# Fitting a minibinder to a phage ABA sandwich domain

How do you cover an oily patch of protein without stranding the polar groups around it? The site on this phage ABA sandwich domain-containing protein mixes nonpolar side chains with positive charges and exposed backbone, all of which give up water when a binder arrives. Every structure and outcome below was computed, not measured.

Target sequence: MTEQQIIVTLATKVMGWKRYQETDFWFGDNGNLFNSSFWNPMENIADAWMIVEKFKNGDPILRAKFAVLLPVLIYEIEPKDICKAAMKVVEQGGSNSEKGLRVQNHSEHLLG

Starting minibinder: NIPMKILSELVKKVRKEFMDFLDSRSERTEKKFLDAVEDLKEFLKNHDFDKFLVDQIYSFIDRLASLMDDVINN

Folding the sequences together gives this model.
Amino acid sequence: MTEQQIIVTLATKVMGWKRYQETDFWFGDNGNLFNSSFWNPMENIADAWMIVEKFKNGDPILRAKFAVLLPVLIYEIEPKDICKAAMKVVEQGGSNSEKGLRVQNHSEHLLG
Amino acid sequence: NIPMKILSELVKKVRKEFMDFLDSRSERTEKKFLDAVEDLKEFLKNHDFDKFLVDQIYSFIDRLASLMDDVINN
Repeated sequence: MTEQQIIVTLATKVMGWKRYQETDFWFGDNGNLFNSSFWNPMENIADAWMIVEKFKNGDPILRAKFAVLLPVLIYEIEPKDICKAAMKVVEQGGSNSEKGLRVQNHSEHLLG
Repeated sequence: NIPMKILSELVKKVRKEFMDFLDSRSERTEKKFLDAVEDLKEFLKNHDFDKFLVDQIYSFIDRLASLMDDVINN
């Protein structure tokens, strides 16, 4: 997988963001439209930490799977380590496992 | 070095057994995970690793035990 394919997968499968048509824009947590270039969890630790927060607040089984895949030495955790762990959880779930990763996102309710 | 290589393999086994427990959540897989943890602890006791590294491994083990309790108790 390319780095861009990983970012798109994490944005959609972990963050629950939806791509606006065939554009470079996503609908985010509050229904806000933003350019995909503003989010890069492979290189930016703040962006990667959004993934950590999603797992932390999600399904206990998925949270545990994500946590065990992170490096033992927590001070050595880098953005790519977070993305790698998240991708392993997503791939093991067979791409149909969404129940723990969408539960704390209220942006879908703001569309009304 | 050989002790670090063995330590790395013991950590990998703990991860694997924990993942297997999460998939099955059976008494058999729970026992295998706990056995892997005890093997790792025994190896740490019998070797003179850096204190910071040992502390981080025990912290990792404690986190896994907490996550296991959360999963079991729902």

The binder began with helices 1 and 3 against the target's Pro60 to Tyr75 stretch. Each variant was built on, and compared with, the running best.

## The edges of the patch

V71L was expected to weaken the complex greatly. The binder's Val71, late in helix 3, had rested against the target's Pro60 and Ile61. The variant could not be placed reliably, but leucine's longer reach may have crowded a spot suited to valine.

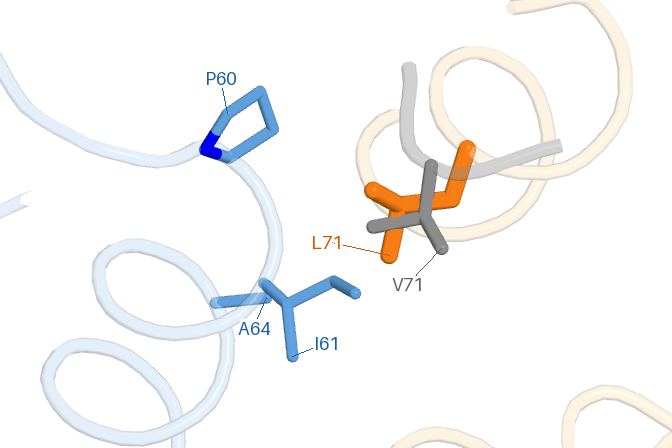
V71L overlaid on the earlier pose near target Pro60, Ile61 and Ala64, with the old side chain gray, the new one orange and target residues blue. Only one of the repeated predictions is pictured each time, with dashes for its possible hydrogen bonds; the discussion ignores those that don't recur across predictions.

With L22K+F52M in place, predicted engagement was worse, and the binding geometry became uncertain. The binder's Leu22 had covered target Ala64 and Lys65, while its Phe52 met target Tyr75. Either a positive charge beside Lys65 or the loss of an aromatic partner for Tyr75 could have been responsible.

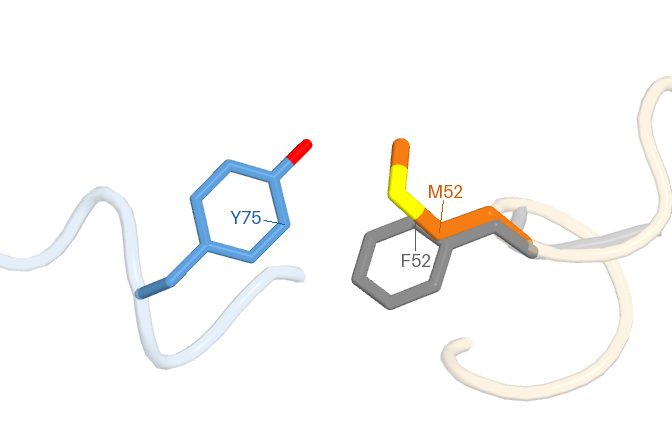
F52M overlaid on the earlier pose beside target Tyr75.

V11I came out as affinity-enhancing in the prediction. In binder helix 1, Val11 had only grazed target Val72, whereas isoleucine settled against it. The extra carbon probably closed a small nonpolar gap. This became the running best.

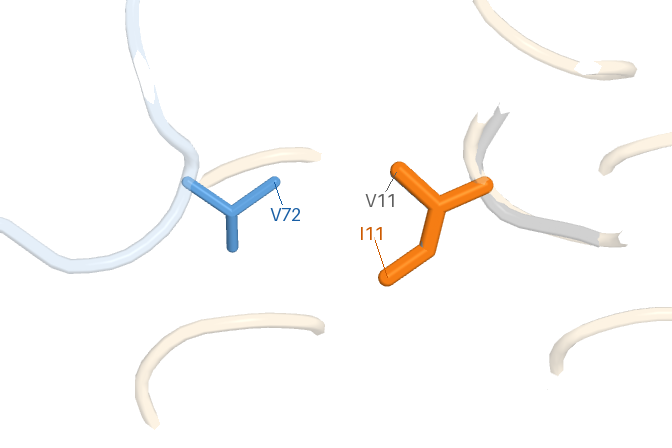
V11I beside target Val72, with the old binder overlaid on the new pose.

## The nonpolar center and its charged neighbors

Modelled engagement by the F18V+Q56A variant waned. The binder's Phe18 had spanned target Ala64 and Val68, but valine reached only Val68. In helix 3, Gln56 had leaned on target Leu73, which alanine merely brushed. Binder Met19 picked up target Leu69, while Ile11 lost Val72. Both shorter side chains likely left nonpolar surface uncovered.

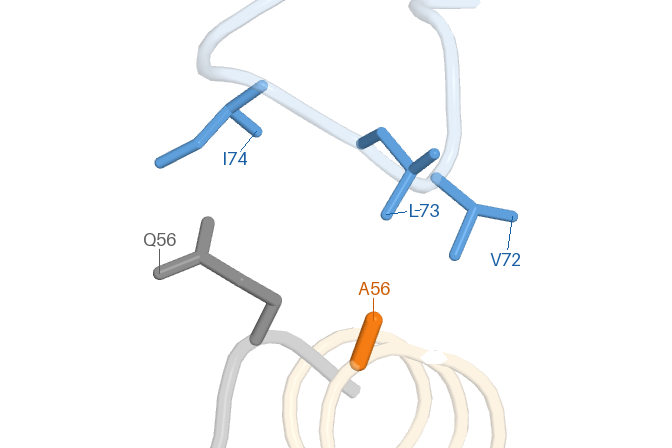
Q56A near target Val72, Leu73 and Ile74.

Predicted affinity after L22E+D23Y turned out far lower, with no dependable pose. The pair put a charge where binder Leu22 had covered Ala64, and removed Asp23's salt bridge to target Lys65 and hydrogen bond to Gln92. Burying glutamate or fitting a bulky tyrosine could each have been costly.

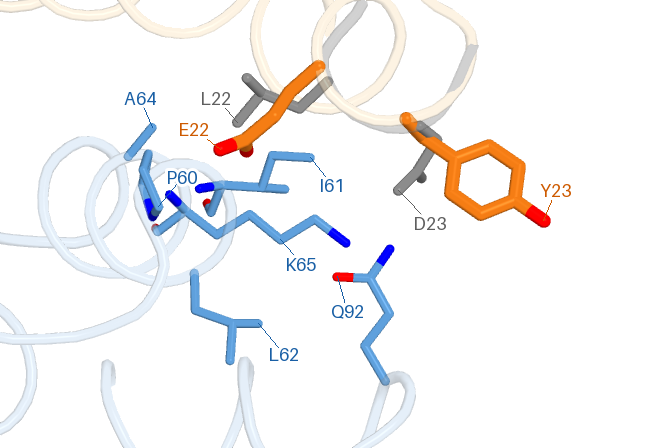
L22E+D23Y overlaid on the earlier pose near target Ala64, Lys65 and Gln92.

F60M+R63E was expected to weaken the complex sharply. The binder's Phe60 had lain over target Val68 and Val72, and its Arg63 had skimmed Val72. No trustworthy arrangement emerged. Flexible methionine may have been a poor substitute for a flat ring, though the charge reversal could also have mattered.

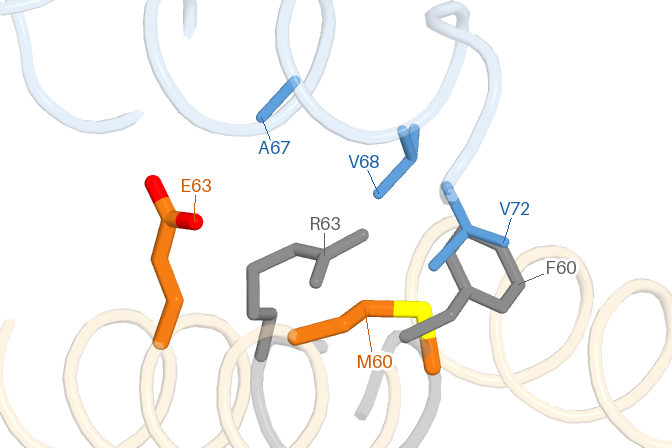
F60M+R63E near target Ala67, Val68 and Val72.

With D23N+N74Q in place, the target was predicted to be better engaged. Binder Asn23 hydrogen-bonded to Lys65, giving up aspartate's salt bridge and its link to Gln92. At the binder's tail, Gln74 reached target Pro60, where asparagine had made no lasting contact. Binder Arg25 gained Ile61, Met19 shifted from Val68 to Leu69, and Ile11 lost Val72. The salt bridge thus appeared dispensable, and both swaps were carried forward.

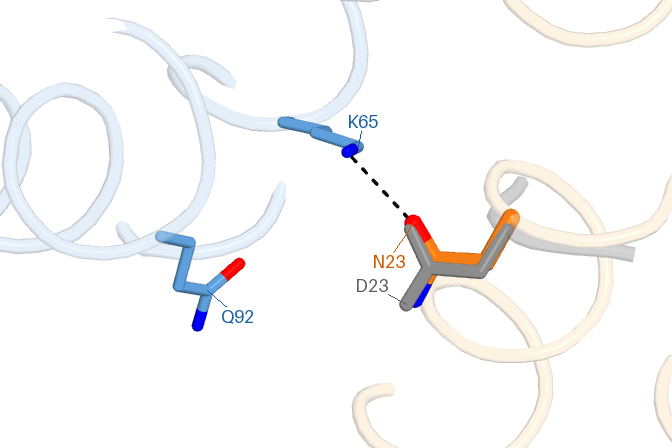
D23N beside target Lys65 and Gln92.

## Around the target's Ile61, Ala64 and Lys65

N23Y+I57L+L67V+V71L was computed to be strongly affinity-reducing, and its placement was unresolved. On the binder, Asn23 had bonded to Lys65, Ile57 had grazed Val72, Leu67 had covered Ala64, and Val71 had met Pro60 and Ile61. V71L had already fared badly alone, making it a suspect without clearing the others.

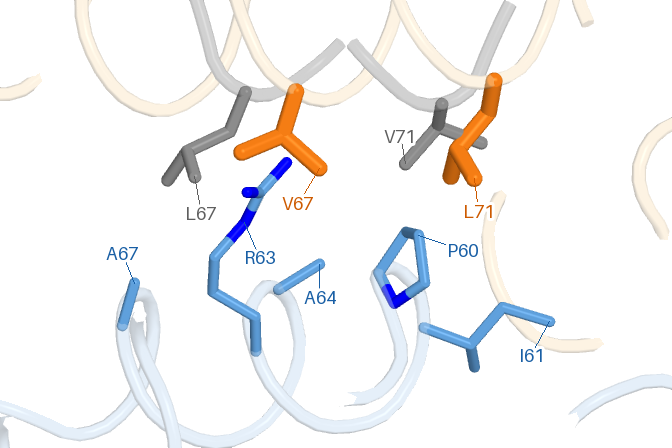
L67V+V71L near target Pro60, Ile61 and Ala64.

Modelled engagement by the F18Y+L22F variant fell steeply. The two original binder residues had shared target Ala64, with Phe18 also touching Val68 and Leu22 touching Lys65. Without a reliable pose the cause stayed open, but an added hydroxyl and a new ring may have overfilled this nonpolar area.

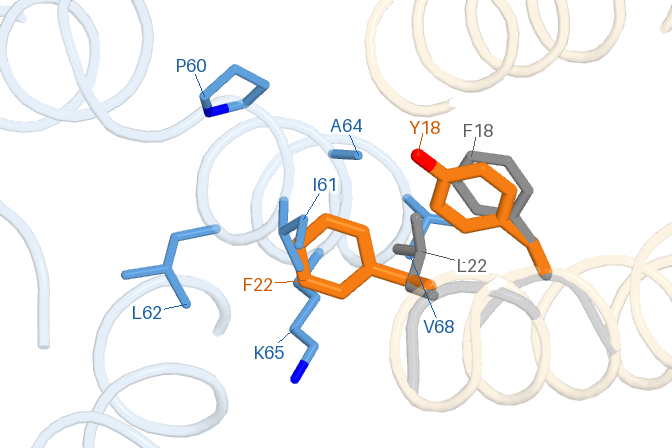
F18Y+L22F overlaid on the earlier pose near target Ala64, Lys65 and Val68.

Predicted affinity following M19I+L22G+R63K+V71S was far lower, and no convincing complex formed. Binder Met19 had lain along Lys65 and Leu69, while binder Arg63 was only lightly involved. Glycine and serine stripped nonpolar bulk from the contacts with Ala64, Pro60 and Ile61, and glycine may also have loosened helix 1.

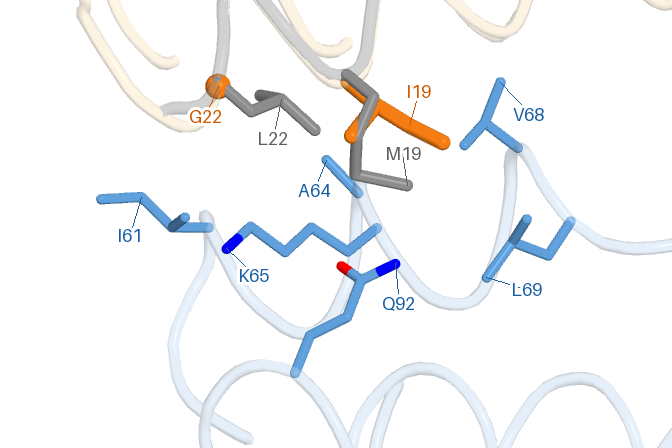
M19I+L22G overlaid on the earlier pose near target Ala64, Lys65 and Leu69.

## The target's backbone and the binder's outer positions

R15K+Q56E+Y58I+F60Y was expected to strengthen the complex. Binder Lys15 preserved arginine's hydrogen bonds to the backbone of target Val68 and Leu70. Tyr60 kept phenylalanine's contact with Val72 and added a hydrogen bond to Val68's backbone. Glu56 retained Leu73 but lost Tyr75, and position 58 had no stable contact before or after. Binder Leu53 also gained Leu73, and Leu67 gained target Arg63.

Backbone carbonyls near a helix end often lack partners, so the new hydroxyl offered a plausible explanation, although no variant isolated it. All four swaps entered the running best.

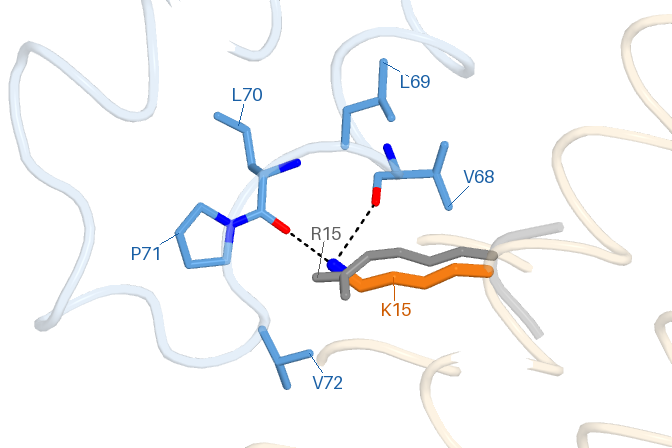
R15K beside target Val68, Leu70 and their neighbors.

With S8K+A65L in place, modelled engagement improved. Neither binder position touched the target consistently, before or after, so contacts did not explain the gain. Both swaps were kept.

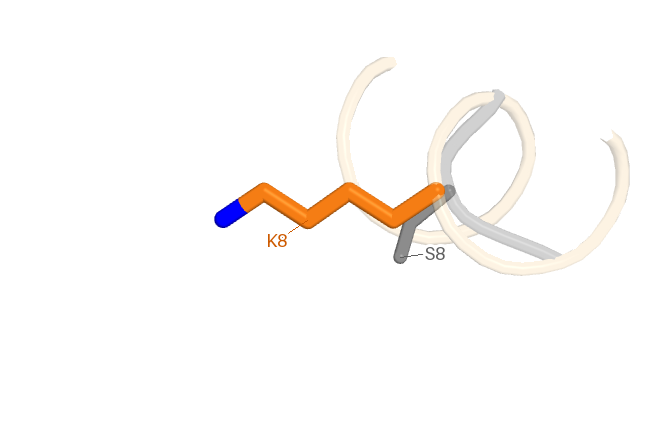
S8K, with no target residue close enough to be drawn.

## Across the two contacting helices

M19W+D70W was predicted to be affinity-reducing. Binder Trp19 kept methionine's contacts with Lys65 and Leu69 and added Gln92. Trp70 lay against target Pro60 and Arg63, replacing Asp70's salt bridge to that arginine. The extra surface may not have made up for the lost charge pairing.

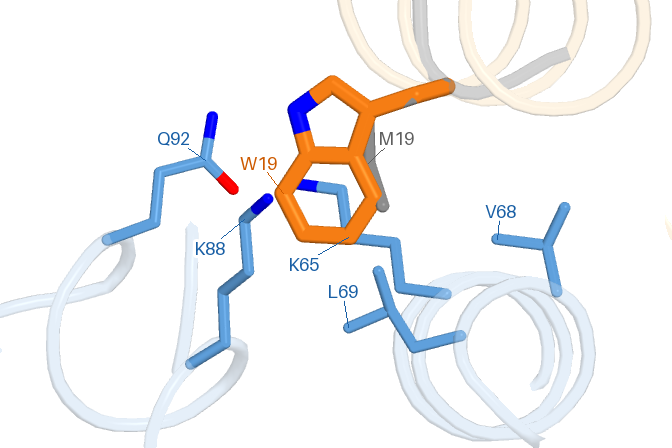
M19W near target Lys65, Leu69 and Gln92.

Computed engagement by the K15H+F18W+E56R+L67F variant dropped heavily, leaving its pose in doubt. Histidine might not have reached the backbone groups held by binder Lys15. Larger rings replaced Phe18 and Leu67, both of which had touched Ala64, and the charge beside Leu73 was reversed. No single cause could be picked out.

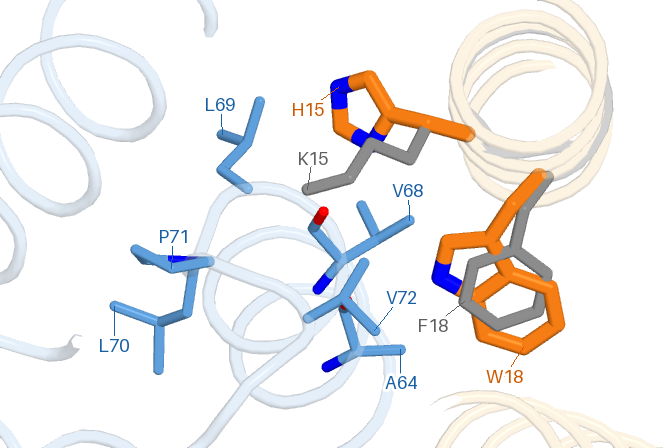
K15H+F18W overlaid on the earlier pose near target Ala64, Val68 and Leu70.

Predicted affinity after N23H+Y60M turned out much lower. Binder His23 only brushed Lys65 and Gln92, losing asparagine's hydrogen bond. Met60 still met Val72 but could not bond to Val68's backbone. Binder Arg63 also lost target Ile74, and binder Val71 and Gln74 both lost Pro60. Removing two hydrogen bonds may have unsettled the wider fit.

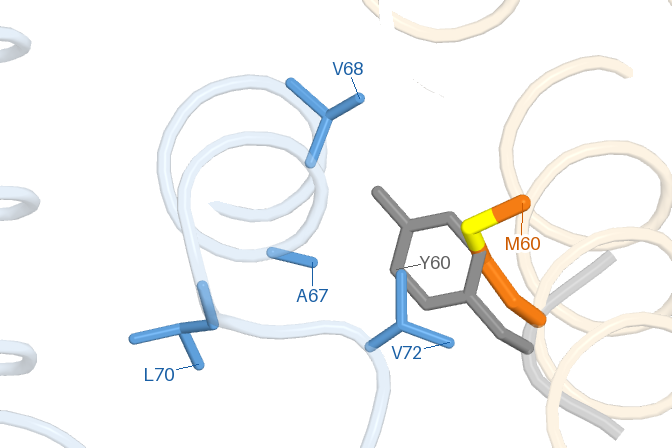
Y60M near target Val68 and Val72.

F18L+L64I was expected to weaken the complex. Binder Leu18 held Val68 but lost Ala64, as valine had earlier. In helix 3, Ile64 no longer made leucine's contact with Val68, and binder Arg25 slipped off Ile61. Reach and branching seemed to matter even among nonpolar residues.

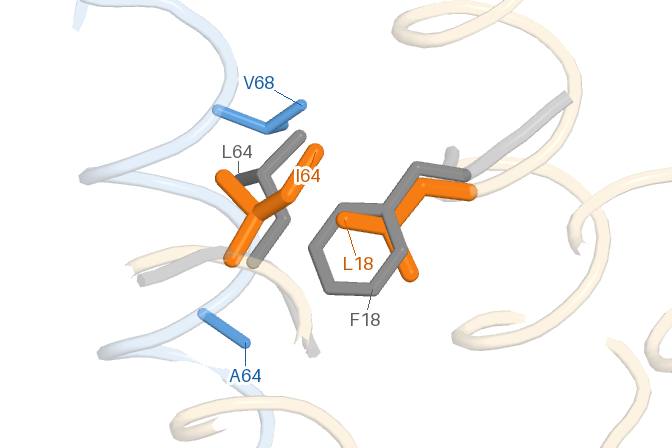
F18L+L64I beside target Ala64 and Val68.

## What this target wants

The best design overall was the one completed by S8K+A65L, which also carried V11I, D23N+N74Q and R15K+Q56E+Y58I+F60Y. Its modelled interface was confident, and it was predicted to bind far better than the start.

Final minibinder: NIPMKILKELIKKVKKEFMDFLNSRSERTEKKFLDAVEDLKEFLKNHDFDKFLVDEIISYIDRLLSLMDDVINQ

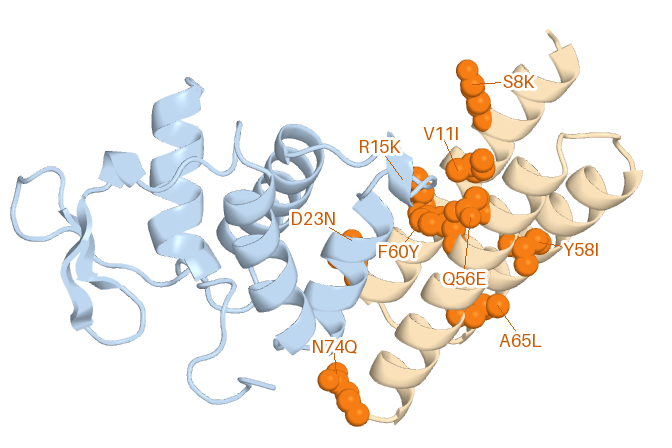
The final complex, with the target pale blue, the binder pale orange and side chains that differ from the start as orange spheres.

The predictions favored closely fitted nonpolar cover. Binder Phe18, Leu22, Leu64 and Leu67 covered target Ala64 and Val68 between them, Met19 lay along Lys65 and Leu69, and Val71 met Pro60 and Ile61. Phe52 and Leu53 extended that cover to Tyr75 and Leu73.

They also favored well-placed polar partners: binder Lys15 or arginine for the backbone of Val68 and Leu70, Tyr60 for Val68's backbone, Asn23 for Lys65, and Asp70 for target Arg63.

The modelled results argued most directly against leucine at binder position 71. Other warnings came from combined swaps and were less certain: avoid resizing Phe18, replacing Leu22 with a charge, a ring or glycine, putting a ring at 23 or methionine at 60, and trading the Asp70 salt bridge for bulk.